The starting design is a 63-residue minibinder lying along an exposed strand and a neighbouring helix of its target, an NYN domain-containing protein from Bacteroidia. All structures and outcome labels here reflect how a structure prediction model sees the interface, and none comes from an experiment.

Target: MSFIQNIKQKLADRIINKKLSKNPRKKEFHNLQSAKSIGILFDTLDDKNYPRVKKFSDDLGKKGYNVQAVGWINANELPDFGVAQKIIFYTNKDVKWSGEPISEELNNFMNQRFDLLFILSDSDHISFRYLAELAAAACKVGAASDQSGRLDLMINQGNNKSIDNLITESLNYLSLIKKD

Starting design: MKEKYVKIPPEIAEEVFKELEKQIKEYGIKVSKDESLLVIDGKLYKFYKEDGYLVLAFLEELN

The two are predicted to dock like this:
């Protein structure tokens, strides 16, 4: 990381922390029974994660949840996926230098208070971190390896570190913990 | 990290604890003041608190 990129990162961290301090999100536990709106945020890792997250999002939609998914592409151009999807993809060009989203769609995702937000990746890149940290969701779920402090349910997957297993384990615990 | 668990930070832990406490009373056994065992859907879990965090850890699958 260049000297200038280090300075940008530190300044962006200060912006994020100031926004978090000024407008802390309203946390509330939800499980799969109590949730109605579900957000999904993930790093596409080229195209490795897209099919798995698409299946996850589609399965939730079939169960009646209002699902919105946002995929980050660590690039300056969108790849050709061949088919328009309900998943919103964004690149490093779709955010400001600080990671702040430029588009209305990304800002709407960030500002919506989803009952559950699955943060299925833990990239340190500011383009991903800004949304992950500042999303207004009630209950954020992700891997315990994510030590940022942003998660409300931190899932340790055991030996299987795959995104499929993270999804499976997350859904398991969200089914186990009741909310009556 | 070989263990499977969910860990819940203090800010939301009180809400979750109230719900888990009901499940422990109905389907669990207290082992100590800070530790309980639960059987849910044929799986054995250990519930405990650590520095204000709640931990629900998978132990083993039952028949």
């Amino acid at each position: 990381m260049s000297f200038i990129q280090n300075i940008k990162q530190k300044l962006a961290d200060r912006i994020i922390n100031k926004k978090l301090s000024k407008n802390p999100r309203k946390k509330e536990f939800h499980n799969l029974q109590s949730a109605k709106s579900i957000g999904i945020l993930f790093d596409t890792l080229d195209d490795k994660n897209y099919p798995r997250v698409k299946k996850f999002s589609d399965d939730l939609g079939k169960k009646g949840y209002n699902v919105q998914a946002v995929g980050w592409i660590n690039a300056n151009e969108l790849p050709d996926f061949g088919v328009a999807q309900k998943i919103i993809f964004y690149t490093n060009k779709d955010v400001k230098w600080s990671g702040e989203p430029i588009s209305e769609e990304l800002n709407n995702f960030m500002n919506q208070r989803f009952d559950l937000l699955f943060i299925l990746s833990d990239s340190d890149h500011i383009s991903f971190r800004y949304l992950a940290e500042l999303a207004a969701a009630a209950c954020k779920v992700g891997a315990a390896s994510d030590q940022s402090g942003r998660l409300d349910l931190m899932i340790n997957q055991g030996n299987n570190k795959s995104i499929d297993n993270l999804i499976t384990e997350s859904l398991n615990y969200l089914s186990l913990i009741k909310k009556d | 990290m070989k263990e499977k668990y969910v860990k819940i930070p203090p800010e939301i832990a009180e809400e979750v604890f109230k719900e888990l406490e009901k499940q422990i009373k109905e389907y669990g056994i207290k082992v100590s003041k800070d530790e309980s065992l639960l059987v849910i859907d044929g799986k054995l879990y250990k519930f405990y608190k650590e520095d204000g965090y709640l931990v629900l850890a998978f132990l083993e699958e039952l028949n």

The binder's first strand pairs with the target's, Tyr5 and Lys7 forming backbone hydrogen bonds to target Asn156 and Met154. Its first helix runs past target Phe29 and the C-terminal tail, while binder Ile40, Tyr45 and Leu56 meet the target helix around Tyr173 and Leu176. Each candidate is compared with the parent sequence, the best design up to that point.

## Candidate 1: K2E and E19Q

What follows from K2E in the binder's N-terminal loop together with E19Q in its first helix?

Prediction: The modelled interface improves. Lys2 only grazed target Gly158 and Asn159, whereas Glu2 hydrogen-bonds to Asn156 and Asn159 and forms a salt bridge with Lys161. Gln19 stays against target Lys178 and Lys179 and adds a hydrogen bond to the Asp180 backbone. Either replacement may be responsible, and both enter the parent sequence.

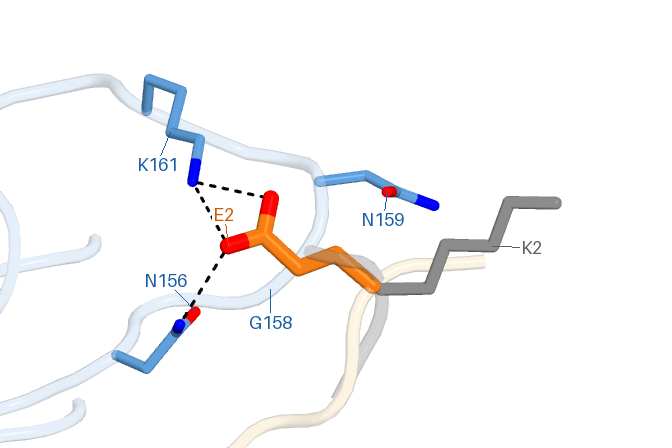
K2E, with the old side chain in gray, the new one in orange, and target Asn156, Gly158, Asn159 and Lys161 in blue. Each close-up shows one of several predicted models, with close polar atoms joined by dashes; the discussion ignores those that don't recur across predictions.

## Candidate 2: Y5V

How does Y5V, in the binder's first strand, fare?

Prediction: It ranks lower. Val5 preserves the backbone pairing with target Asn156 but loses tyrosine's additional hydrogen bond and packing there. Valine suits strands well, so its shorter reach and lack of a polar group are the likelier problem. Tyr5 stays.

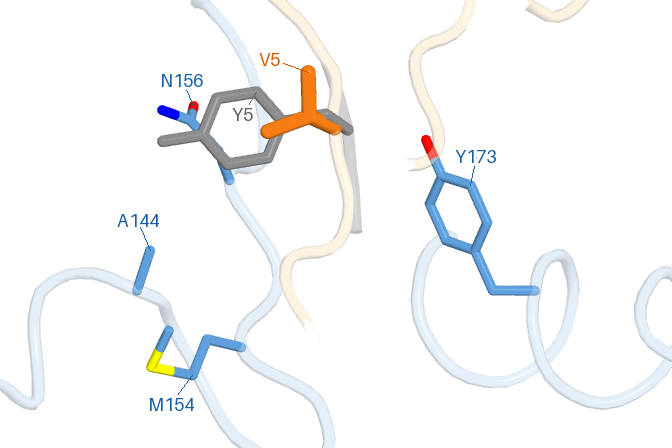
Y5V beside target Ala144, Met154, Asn156 and Tyr173.

## Candidate 3: I8Q and K22Y

What happens with I8Q in the first strand and K22Y in the first helix?

Prediction: The modelled interface deteriorates sharply, and the binder cannot be placed reliably. Ile8 lay in light contact with target Asp152, Leu153 and Ile177, and Lys22 formed a salt bridge with Asp180. Adding polarity near hydrophobic residues or removing that charge pair could each do harm. Neither replacement is kept.

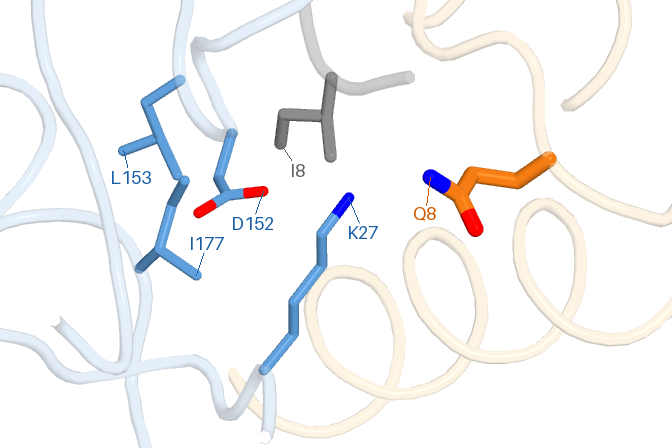
I8Q laid onto the parent sequence's pose, near target Lys27, Asp152, Leu153 and Ile177.

## Candidate 4: V6F

What does V6F do in the first strand?

Prediction: It is predicted to diminish binding greatly, leaving no dependable pose. Val6 nestled among target Leu153, Ile155 and Tyr173. Phenylalanine is also hydrophobic, but its rigid ring may be too bulky so close to the paired strands.

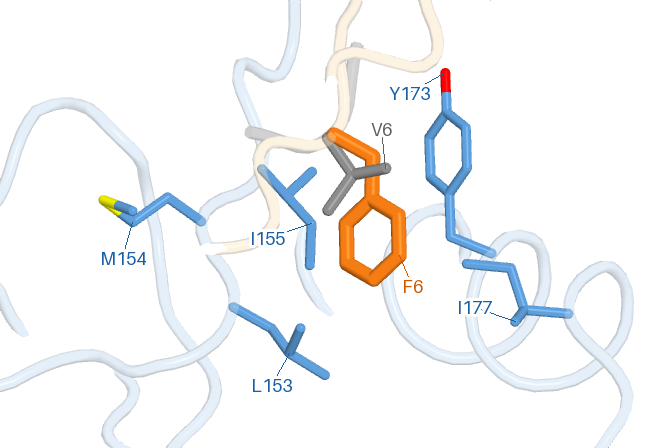
V6F among target Leu153, Met154, Ile155, Tyr173 and Ile177.

## Candidate 5: V6R

How does V6R fare at the same position?

Prediction: This candidate ranks far lower, and its placement is uncertain. Arginine would bring a long, charged side chain into the hydrophobic patch that valine occupied, probably with little to compensate for shedding its water. The parent sequence keeps Val6.

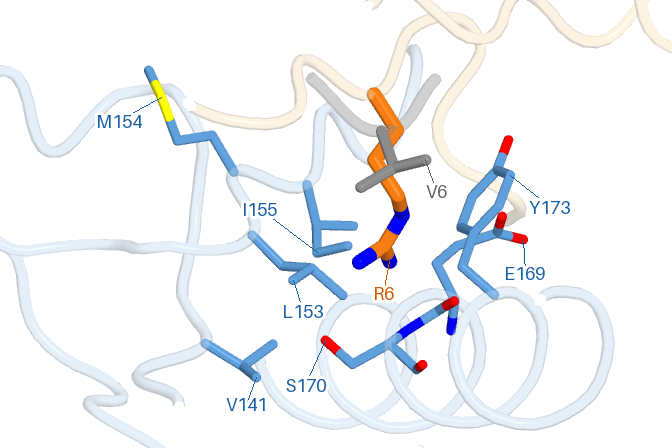
V6R laid onto the parent sequence's pose, near target Leu153, Ile155, Glu169 and Tyr173.

## Candidate 6: E2A and E15R

What comes of E2A in the N-terminal loop with E15R in the first helix?

Prediction: Binding is predicted to diminish steeply, with no trustworthy arrangement of the chains. Alanine cannot make Glu2's salt bridge with target Lys161. Glu15 lay against target Phe29, near the like-charged Glu28, and paired with Lys179, which arginine could repel. The two effects cannot be separated, and both replacements are dropped.

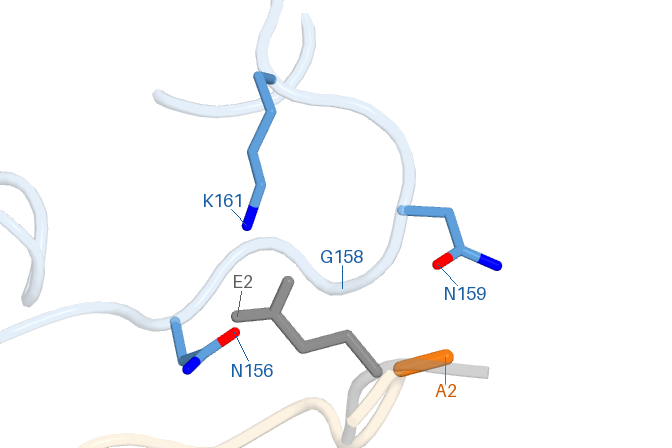
E2A near target Asn156, Gly158, Asn159 and Lys161.

## Candidate 7: V6L

Where does V6L, in the first strand, rank?

Prediction: It ranks higher. Leu6 touches target Leu153 and Tyr173, as valine did, but gives up Ile155, so the contacts alone do not explain the gain. Leucine may fill the space better while avoiding phenylalanine's bulk and arginine's charge. V6L joins the parent sequence.

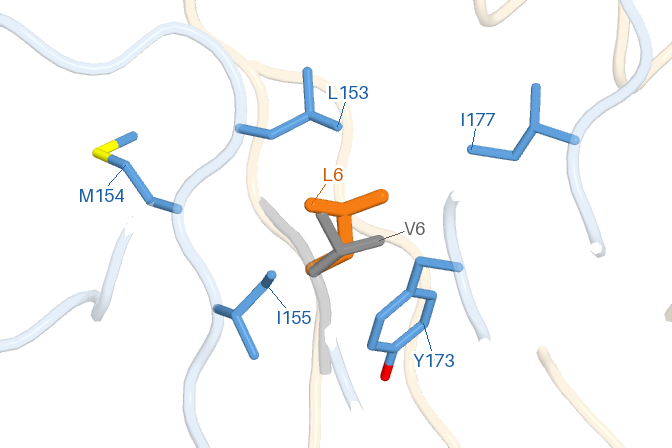
V6L among target Leu153, Met154, Ile155, Tyr173 and Ile177.

## Candidate 8: I8V

What is the effect of I8V, further along that strand?

Prediction: The modelled interface deteriorates. Both side chains touch target Leu153, but elsewhere binder Glu15 loses its salt bridge with target Lys179, and binder Glu11 its packing against target Lys27. Removing one carbon may subtly shift the adjoining loop and helix. Ile8 remains.

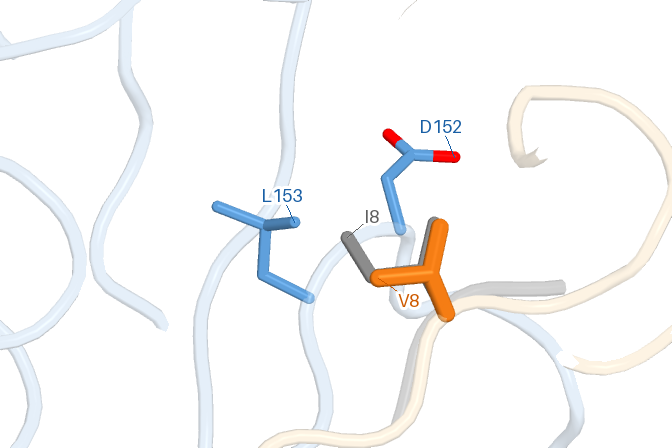
I8V beside target Asp152 and Leu153.

## Candidate 9: I40Y

How does the design respond to I40Y in its third strand?

Prediction: The replacement is predicted to boost binding. Ile40 touched target Leu176, and Tyr40 extends to Ser175 as well. Binder Leu38 also meets target Leu176, although binder Leu20 loses its packing against target Ile177. The broad ring plausibly covers the end of the target helix better, and it is carried forward.

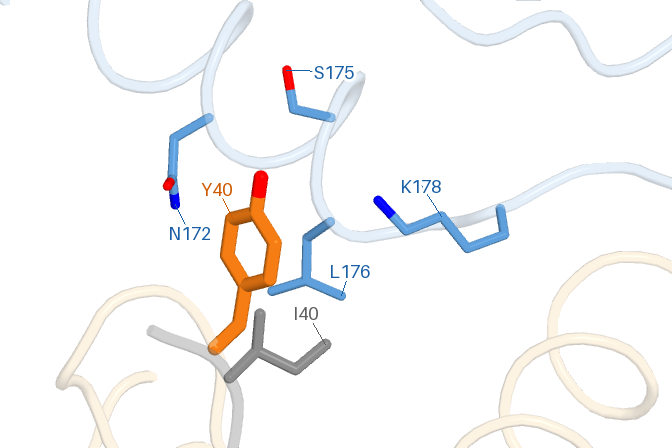
I40Y near target Asn172, Ser175, Leu176 and Lys178.

## Candidate 10: V16A and Q23A

What results from V16A and Q23A, both in the first helix?

Prediction: The candidate ranks much lower. Ala16 retains valine's contact with target Phe29 but no longer reaches Ile177. Ala23 only brushes target Leu176, losing glutamine's hydrogen bonds to the Leu176 and Lys178 backbones. Either loss could loosen the helix's hold on the target's tail, and neither replacement is adopted.

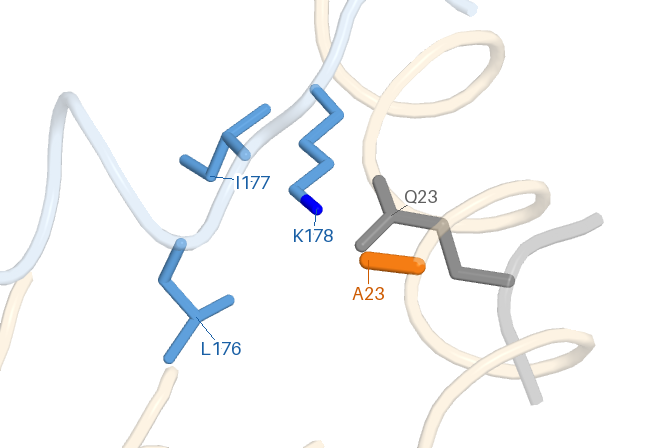
Q23A beside target Leu176, Ile177 and Lys178.

## Candidate 11: E11Y and Y45L

How do E11Y, in the loop before the first helix, and Y45L, in the fourth strand, fare together?

Prediction: The modelled interface deteriorates severely, and no reliable pose emerges. Glu11 made a salt bridge with target Lys27, while Tyr45 hydrogen-bonded to target Asn172 and rested against Leu176. Each replacement removes a polar interaction, so either may be at fault. The parent sequence stands.

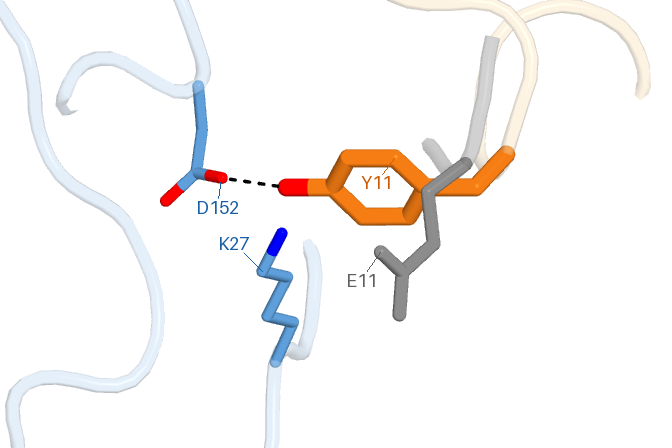
E11Y near target Lys27 and Asp152.

## Candidate 12: E15F

What does E15F do in the first helix?

Prediction: The ranking is essentially unchanged. Phe15 trades glutamate's salt bridge with target Lys179 for packing against Phe29 and Lys179. The new nonpolar contact seems to offset the lost charge pair. With no clear gain, Glu15 stays.

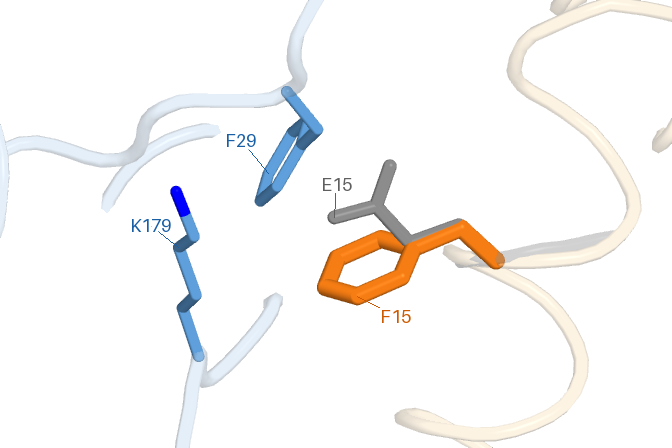
E15F with target Phe29 and Lys179.

## Candidate 13: L20R and Y40M

What follows from L20R in the first helix and Y40M in the third strand?

Prediction: The pair is predicted to diminish binding drastically, and the binder's position becomes uncertain. Leu20 lay at the fringe of target Leu176 and Ile177, probably a poor setting for a charge, and methionine lacks the ring that covered Ser175 and Leu176. Their separate costs are unknown, and both are discarded.

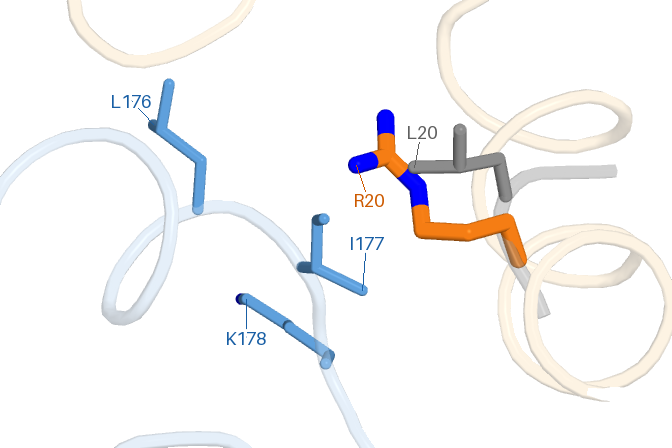
L20R near target Leu176, Ile177 and Lys178.

## Candidate 14: Q23L

How does Q23L, in the first helix, fare alone?

Prediction: It ranks far lower. Leu23 rests against target Leu176 but cannot reproduce glutamine's hydrogen bonds to the Leu176 and Lys178 backbones. Contacts from binder Ile8, Ile12 and Leu56 also fall away. This suggests that the amide anchors the helix, consistent with the earlier alanine candidate. Gln23 is retained.

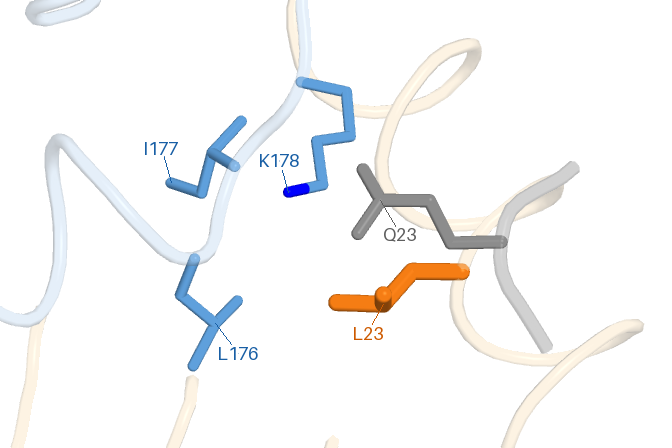
Q23L beside target Leu176, Ile177 and Lys178.

## Candidate 15: E15L and L56G

What happens when E15L in the first helix accompanies L56G in the fifth strand?

Prediction: The modelled interface deteriorates greatly. Leu15 loses the salt bridge with target Lys179 and finds no lasting partner. Gly56 makes a backbone hydrogen bond to target Tyr173 but forfeits leucine's packing against Tyr173, Leu176 and Ile177. Glycine may leave a cavity and weaken the strand, though its share is not isolated. Neither replacement is kept.

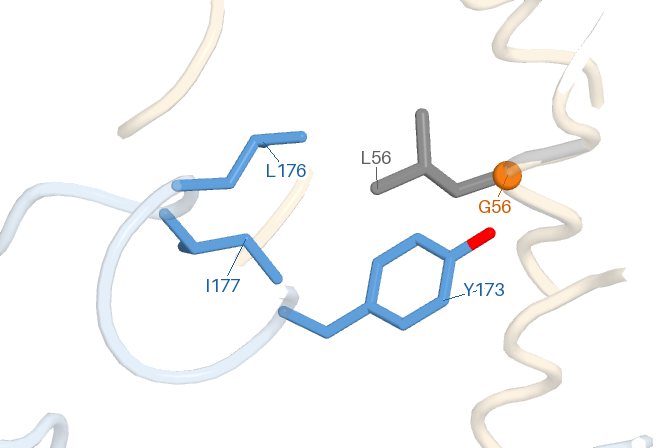
L56G near target Tyr173, Leu176 and Ile177.

## Candidate 16: Q19E and Y40I

What is the effect of Q19E and Y40I, which restore two starting residues?

Prediction: The candidate ranks much lower. Glu19 still touches target Lys178 and Lys179 but brings negative charge close to Asp180. Ile40 keeps target Leu176 and loses Ser175. Repulsion and reduced coverage may both contribute, and the parent sequence is unchanged.

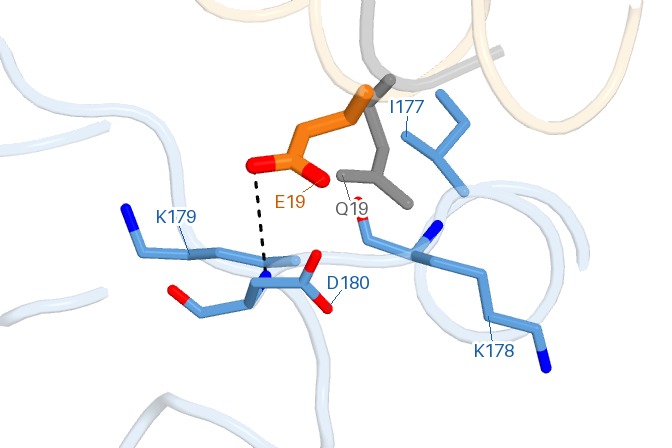
Q19E near target Ile177, Lys178, Lys179 and Asp180.

## The final design

Candidate 9 is the best overall. Carrying K2E, V6L, E19Q and I40Y, it ranks far higher than the starting design, with a confidently predicted interface.

Final design: MEEKYLKIPPEIAEEVFKQLEKQIKEYGIKVSKDESLLVYDGKLYKFYKEDGYLVLAFLEELN

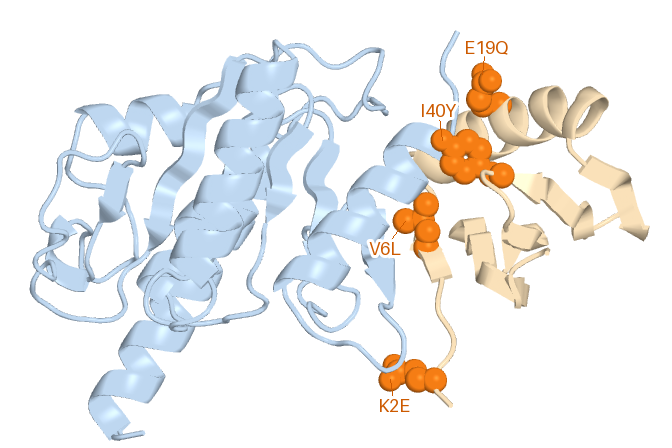
The final complex, with the target in pale blue, the binder in pale orange, and side chains that differ from the start as orange spheres.

## What this target wants

The predictions favor a binder strand paired with target Met154 and Asn156, with tyrosine at binder position 5, leucine at 6 and isoleucine at 8. Beside the target helix, they favor tyrosine at 40, covering Ser175 and Leu176. Glutamine at 23 appears to secure the target's tail through its backbone, while position 15 accepts glutamate or phenylalanine.

Other preferences are less certain because they were tested only in pairs. These are hydrophobic Val16, Leu20 and Leu56 near target Ile177, Tyr45 by target Asn172, neutral Gln19 near target Asp180, and binder Glu2, Glu11 and Lys22 opposite target Lys161, Lys27 and Asp180, respectively.

The predictions argue against phenylalanine or arginine at binder position 6, valine at 5 or 8, and trading Gln23's hydrogen bonds for hydrophobic contact.